Biochemist: The target is the DSP-PTPase phosphatase fused to NAD+ Kinase domain-containing protein from Pseudomonadales, possibly only one domain of it: MNTLDKIREMIGLTDLRFFNSASTTRTSLGFVKSLFRNGEDSAAIERDGLQGIFNYHPISEQIVTSGQPSPGHFPLIRAAGFTTVINLAPHGAENALPNEAELVQQQGMQYLHIPVAFDNPTEADFKRFCDAIDAAKQEKIFVHCAANMRVSAFIFRYRTQVLREDANTAQRDLHTLWKPFGVWAEFIAKA
The binder is a 65-residue minibinder, and this is the starting sequence: EYTMRELFERVYDSLNDGTSKESAEDILDFLQEYEEENKGKELSSDEIENLAIIINLIQVLEDKQ

Here is the predicted structure of the unmutated complex.
Amino acid sequence: MNTLDKIREMIGLTDLRFFNSASTTRTSLGFVKSLFRNGEDSAAIERDGLQGIFNYHPISEQIVTSGQPSPGHFPLIRAAGFTTVINLAPHGAENALPNEAELVQQQGMQYLHIPVAFDNPTEADFKRFCDAIDAAKQEKIFVHCAANMRVSAFIFRYRTQVLREDANTAQRDLHTLWKPFGVWAEFIAKA
Amino acid sequence: EYTMRELFERVYDSLNDGTSKESAEDILDFLQEYEEENKGKELSSDEIENLAIIINLIQVLEDKQ
């Protein structure tokens, strides 16, 4: 059994057609690049603004999503009127910022960390996420994880199951970022 | 030790230096070395995500040949 087959079995992934989407590819490349980007490149951050955040993707007037921001992005997030940052990435994510809570709170924003295991998104995780959005009422919420894979799936379920929005519109936003596979295909189908 | 971070460093360098086909072959070799050096270790949820990303990149680079 070759190396790829061994790893596919270990992670429970046997159907690679989901891997071959253009958006999943772009997100995978972006994640690798995000690991070696210096968070201290303030000139690039000032030039590119919020839209330069890895996998930045607005959803509505209230909710904007992304992959992992650099430290210099949090002042820009606050300046754009966001009052809450929700992070779904686990502490061990390769592009995680160990001091993110401090960076967010220094800007006067609330920080909510709901670490979601990539191989096991739970209904309890989803409930915490929905409760956090509901608690913010009309305030702007910035939601991120490592690459916007977890977040885009959670947002898809929230939009279709809680807000009862058009599924085709929600799916287009989701598929801009990736085509969910494995447990994530199941997670979004429970909607 | 051959860490997940070191694996990604090698993947990143290969993507910058090689052609699509050459990069796919190199990345597969790096993954084989990683698996060999880490044989018997339990995979964390983070490592599962990381390996899925690397497998996706190999598949895409091979398909673009």
Where does it sit?

Structural biologist: Its three helices cover two target helices, one around Leu4, Ile7 and Ile11, the other running from Thr24 to Phe36. Target loops near Gly92, Phe118 and Ala146 complete the site. Binder helix 1 lies along Phe31 to Phe36, helix 2 meets Thr3 to Ile7, and helix 3 runs through the middle. Everything here is computed: a structure prediction model, not a bench assay, supplies both the poses and the verdicts.

Biochemist: Start with helix 3, leucine 57 to methionine. What does the swap do?

Structural biologist: Leu57 packs against the target's Ser28 and Leu29. The mutant is predicted to impair binding. Met57 keeps both contacts, so they don't explain the loss. Elsewhere, binder Glu35 gives up its salt bridge with target Lys6.

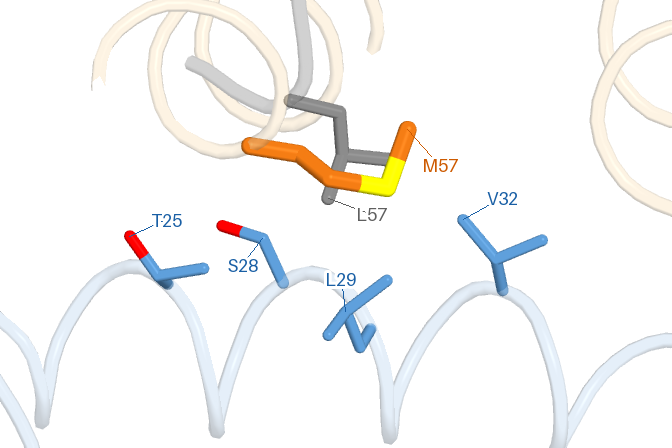
Leucine 57 (gray) to methionine (orange), with target residues Thr25, Ser28, Leu29 and Val32 in blue. Throughout, dashed lines are the polar contacts of just the one model drawn; the text follows the consensus of the predictions, so the two can differ.

Biochemist: Next, a double mutant: leucine 28 to tyrosine on helix 2 and isoleucine 48 to valine on helix 3.

Structural biologist: In the parent, Leu28 rests on target Leu4, and Ile48 on target Ile11 and Asp119. With both swaps, the modelled interaction gets weaker. The contacts are unchanged; perhaps the smaller valine fills its place less well, but the two effects can't be separated.

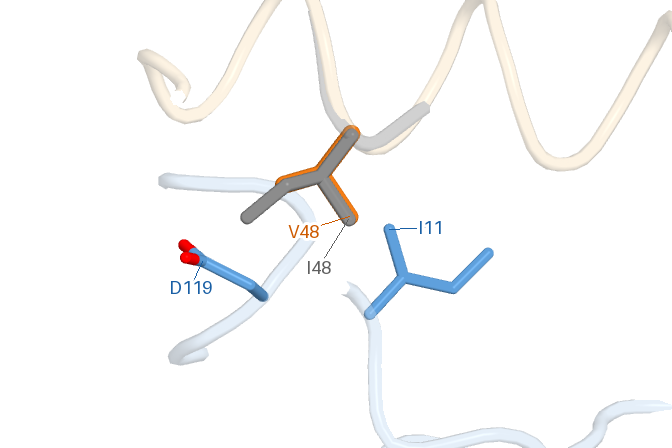
Isoleucine 48 to valine, beside target residues Ile11 and Asp119.

Biochemist: Now four at once: phenylalanine 8 to tyrosine, leucine 31 to tyrosine, leucine 51 to alanine and asparagine 56 to glutamine.

Structural biologist: Phe8, on helix 1, is buried among target Phe31, Val32, Leu35, Phe36 and Glu94. Leu31 and Leu51 both press on Ile7, while Asn56 hydrogen-bonds to Ser28 and touches Phe19. Together the swaps are predicted to be severely damaging, and the model no longer places the binder reliably. Lost apolar bulk at 51 may contribute, but no single swap can be blamed.

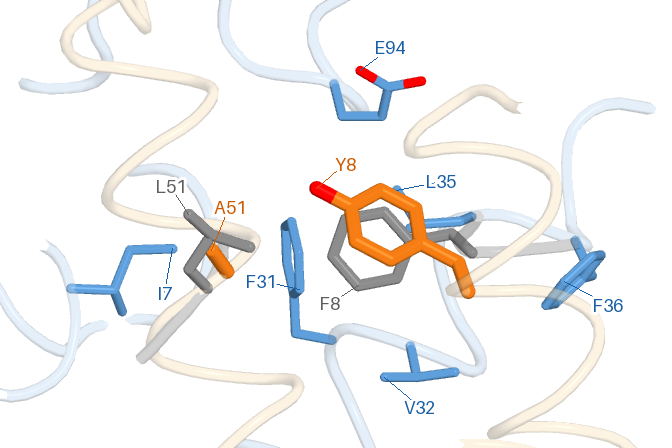
Phenylalanine 8 to tyrosine and leucine 51 to alanine, with target residues Ile7, Phe31, Val32, Leu35, Phe36 and Glu94.

Biochemist: What about aspartate 46 to asparagine with leucine 57 to phenylalanine?

Structural biologist: Asp46 opens helix 3 against target Gly92; Leu57 is still on Ser28 and Leu29. This pair is predicted to weaken binding greatly, again without a trustworthy pose. Phenylalanine may be too large for the spot at 57, though the asparagine could share the blame.

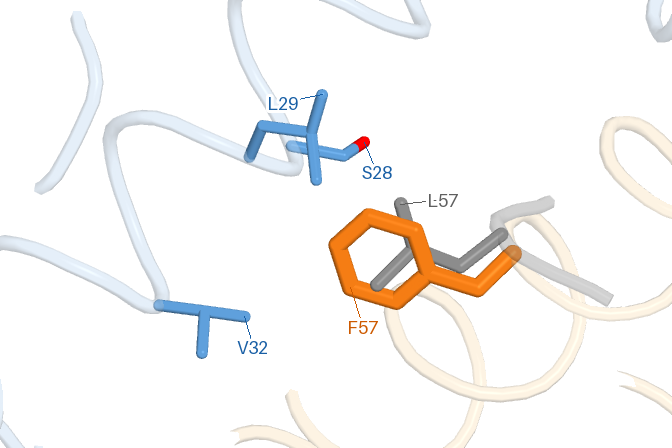
Leucine 57 to phenylalanine, near target residues Ser28, Leu29 and Val32.

Biochemist: And tyrosine 12 to arginine with aspartate 46 to glutamate?

Structural biologist: Tyr12, on helix 1, covers target Val32, Lys33 and Phe36. The modelled interaction gets much weaker. Arg12 keeps only Phe36, whereas Glu46 holds Gly92 and adds Pro90. The likelier culprit is position 12, where an aromatic ring gives way to a positive charge near Lys33, but the pair doesn't prove it.

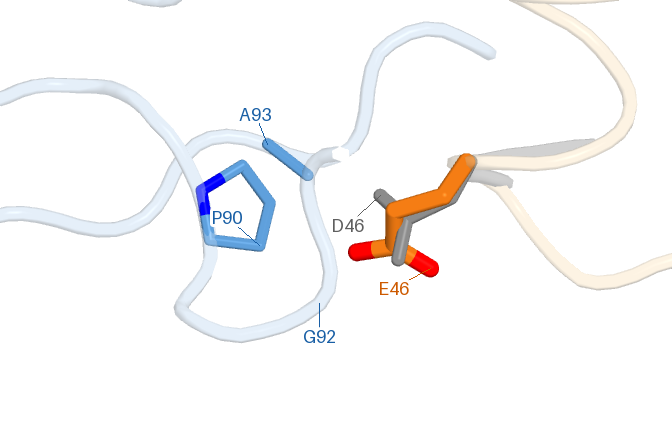
Aspartate 46 to glutamate, with target residues Pro90, Gly92 and Ala93.

Biochemist: Take glutamine 32 to asparagine and glutamate 49 to glutamine.

Structural biologist: Gln32 touches target Thr3 from helix 2. Glu49, on helix 3, forms a salt bridge with Arg150 and packs on Phe118 and Met149. The double mutant is predicted to be tolerated, with binding about level with the parent, which stays in place. Asn32 adds a hydrogen bond to Thr3, and Gln49 keeps one to Arg150. Binder Asp46 now pairs with Arg150, which may make up for the lost charge.

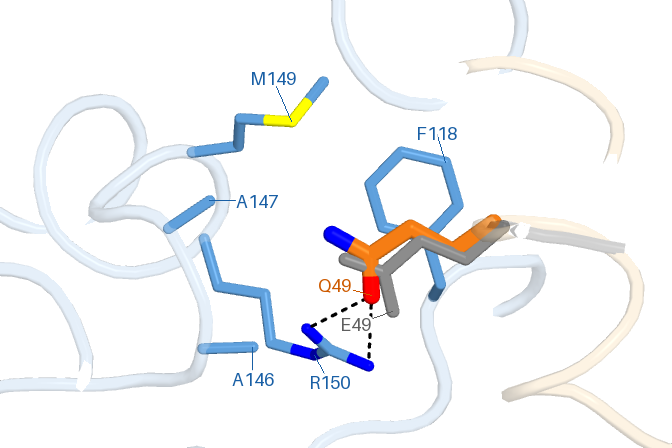
Glutamate 49 to glutamine, with target residues Phe118, Ala146, Ala147, Met149 and Arg150.

Biochemist: Same position, different chemistry: glutamate 49 to phenylalanine, alone.

Structural biologist: That gives up the salt bridge with Arg150 altogether. Even so, the swap is predicted to improve binding, and this mutant becomes the parent. Phe49 packs on target Phe31, Phe118, Ala146 and Met149, a largely apolar setting that probably suits an aromatic ring better than a charge.

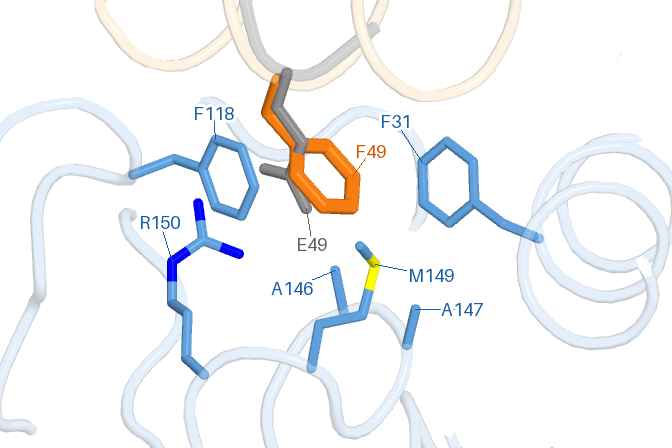
Glutamate 49 to phenylalanine, with target residues Phe31, Phe118, Ala146, Ala147, Met149 and Arg150.

Biochemist: With Phe49 in place, try phenylalanine 8 to histidine.

Structural biologist: Phe8 still has its five target neighbours. On its own, this swap is predicted to be highly damaging. His8 stays on Phe31, Leu35 and Phe36 but loses Val32 and Glu94, and binder Asn50 drops a hydrogen bond to Glu94. A smaller, more polar ring is probably a poor match for this greasy pocket.

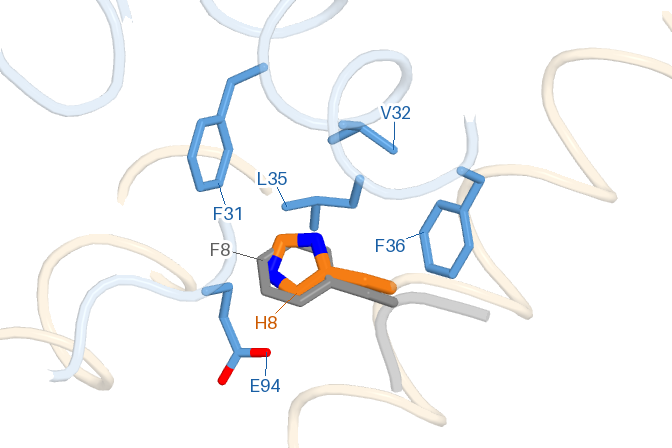
Phenylalanine 8 to histidine, among target residues Phe31, Val32, Leu35, Phe36 and Glu94.

Biochemist: Another foursome: glutamate 35 to aspartate, asparagine 38 to glycine, phenylalanine 49 to leucine and leucine 51 to asparagine.

Structural biologist: In this parent, Glu35 packs on target Ile7 and Met10, Leu51 on Ile7 and Ile11, and Phe49 on its four neighbours; Asn38 has no lasting contact. The combination is predicted to weaken binding drastically, with no dependable placement. Polar Asn51 facing two isoleucines is a plausible problem, but the four can't be untangled.

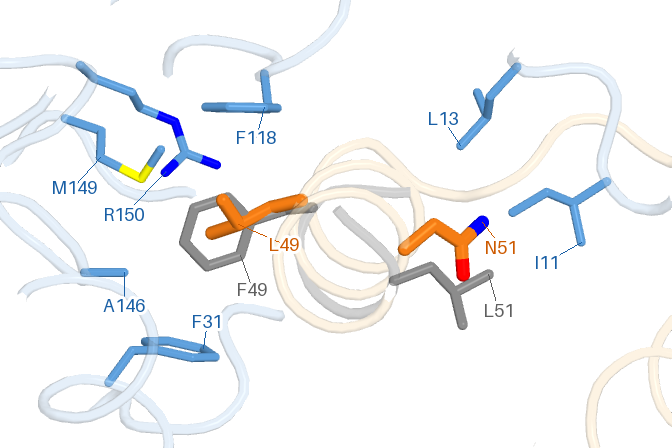
Phenylalanine 49 to leucine and leucine 51 to asparagine, with target residues Ile11, Leu13, Phe31, Phe118, Ala146, Met149 and Arg150.

Biochemist: Toward the end of helix 3, glutamine 59 to tryptophan and valine 60 to alanine.

Structural biologist: Gln59 hydrogen-bonds to target Arg8 and to the backbone of Leu16 and Phe19; Val60 touches Thr25. The pair is predicted to be advantageous and is carried forward as the parent. Trp59 trades those hydrogen bonds for packing on Leu13, Leu16 and Phe19, and Ala60 stays on Thr25. The large aromatic surface may drive the gain, though the alanine isn't tested apart.

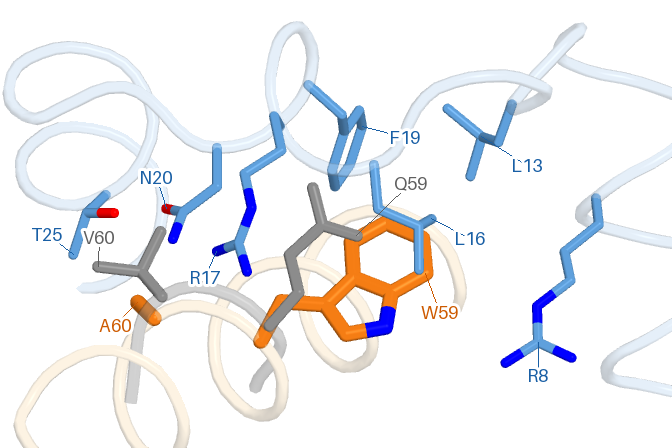
Glutamine 59 to tryptophan and valine 60 to alanine, with target residues Arg8, Leu13, Leu16, Arg17, Phe19, Asn20 and Thr25.

Biochemist: On helix 1, glutamate 9 to lysine, a full charge reversal?

Structural biologist: Glu9 packs on target Phe36. The prediction barely moves, so the parent is kept. Lys9 covers Phe36 too, which may be why the charge matters little. Nearby, binder Arg5 gains a hydrogen bond to the backbone of Glu94.

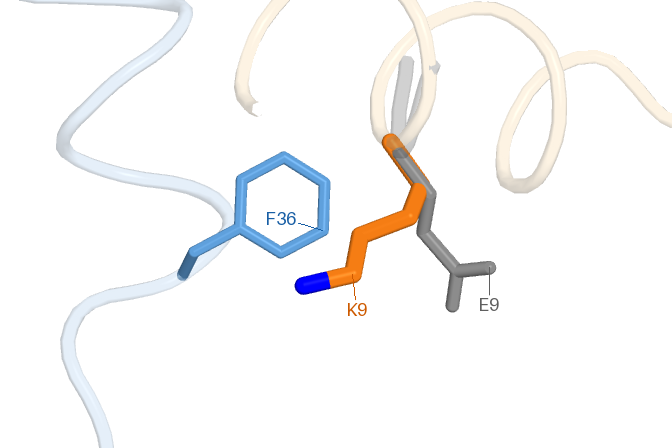
Glutamate 9 to lysine, beside target residue Phe36.

Biochemist: And leucine 43 to glutamate, in the loop before helix 3?

Structural biologist: Leu43 packs on target Met10 in the starting design but has no steady contact in this parent. Still, the mutant is predicted to impair binding severely. Glu43 finds no partner, the whole pose shifts, and Asn50 and Ile55 lose their contacts with Glu94 and Ile7. The contacts at 43 itself don't say why.

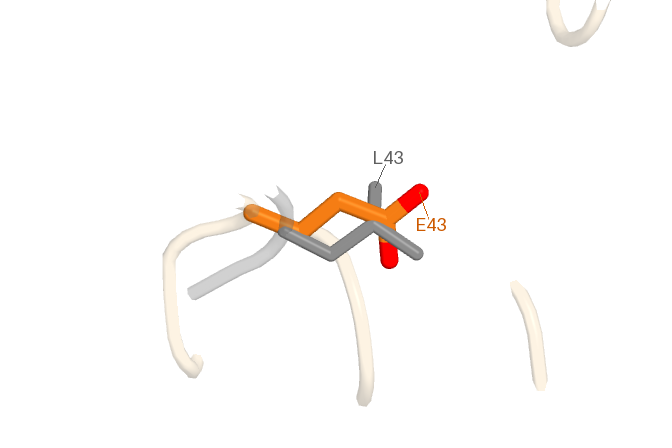
Leucine 43 to glutamate, with the old binder laid onto the new pose and no target residue close enough to draw.

Biochemist: Then leucine 15 to isoleucine with leucine 57 to tyrosine.

Structural biologist: Leu15, on helix 1, packs on target Leu29, which Leu57 shares along with Ser28. The modelled interaction becomes far weaker. Ile15 keeps Leu29 and adds Val32, while Tyr57 loses Ser28. A bulky, polar-tipped ring at 57 is the likelier fault, but the swaps come together.

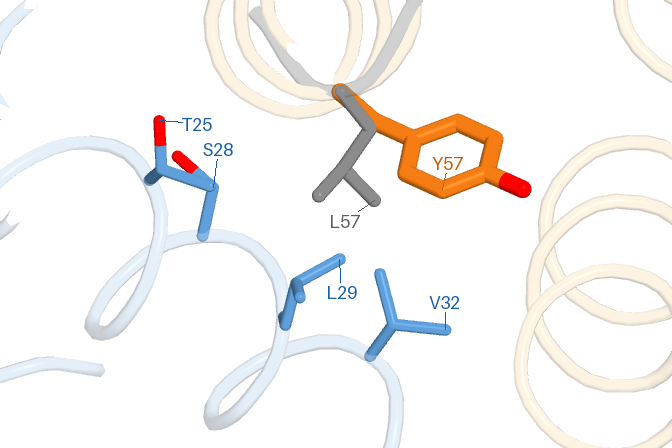
Leucine 57 to tyrosine, with target residues Thr25, Ser28, Leu29 and Val32.

Biochemist: Four more: glutamate 9 to lysine again, glutamate 35 to leucine, leucine 57 to isoleucine and tryptophan 59 to glutamate.

Structural biologist: Glu35 now touches target Thr3, and the others sit as described. This set is predicted to strengthen binding and replaces the parent. Leu35 packs on Ile7, Ile57 keeps Ser28 and Leu29, and Glu59 forms a salt bridge with Arg8, a sensible pairing of opposite charges. Lysine 9 alone is neutral in this same background, so the gain probably depends on the other three, in unknown shares.

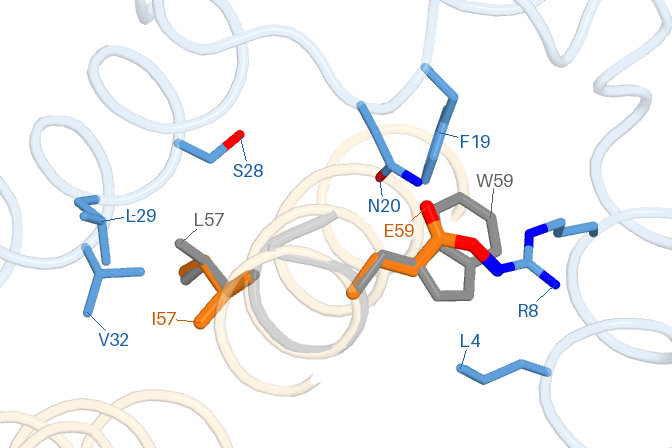
Tryptophan 59 to glutamate and leucine 57 to isoleucine, with target residues Leu4, Arg8, Phe19, Asn20, Ser28, Leu29 and Val32.

Biochemist: From there, lysine 9 to leucine, tyrosine 12 to aspartate, leucine 31 to arginine and phenylalanine 49 to leucine?

Structural biologist: Lys9 and Tyr12 both cover target Phe36, Leu31 sits on Ile7, and Phe49 fills its apolar setting. Together the swaps are predicted to be profoundly damaging, and the pose can't be relied on. New charges at 12 and 31, where the parent packs on apolar residues, may be to blame, but nothing isolates them.

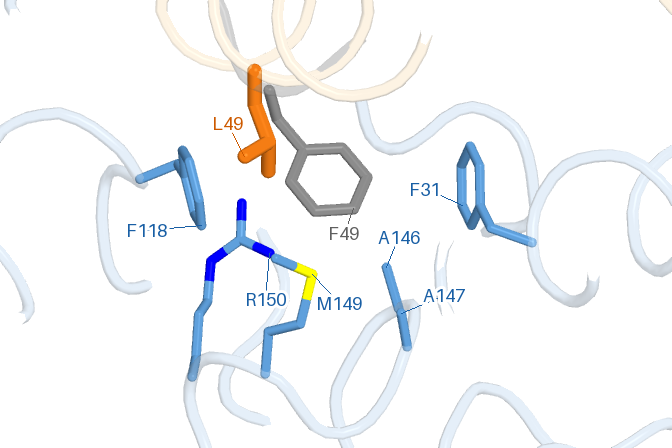
Phenylalanine 49 to leucine, with the variant laid onto the earlier design's pose and target residues Phe31, Phe118, Ala146, Ala147, Met149 and Arg150.

Biochemist: So which design stands at the end?

Structural biologist: The parent of that last mutant, carrying Lys9, Leu35, Phe49, Ile57, Glu59 and Ala60. It is predicted to bind far better than the start, with a confident modelled interface: EYTMRELFKRVYDSLNDGTSKESAEDILDFLQEYLEENKGKELSSDEIFNLAIIINIIEALEDKQ

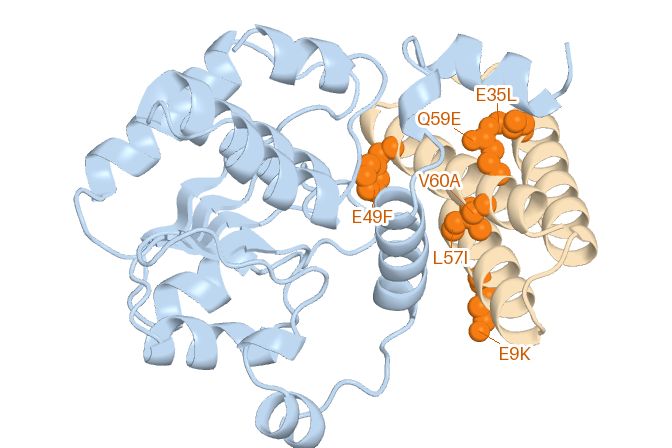
The whole final complex, target pale blue and binder pale orange, with side chains that differ from the start as orange spheres.

Biochemist: What does this target want from a binder?

Structural biologist: The predictions favor an apolar core with a few well-placed polar contacts. Position 8 wants phenylalanine against Phe31 to Phe36; histidine alone is costly. Position 49 favors phenylalanine over glutamate or glutamine, and leucine appears there only in failed groups. Position 57 seems to want leucine or isoleucine: methionine alone is worse, and both aromatic rings fail in company. Keeping Tyr12 on Phe36, and leucines 31 and 51 near Ile7 and Ile11, looks prudent, although their replacements are tested only in groups. Position 59 is more open, since tryptophan and glutamate both occur in improved sets, one by packing, the other by meeting Arg8. Position 9 accepts either charge. Avoid glutamate at 43, and be wary of putting charge or extra polarity into the apolar core.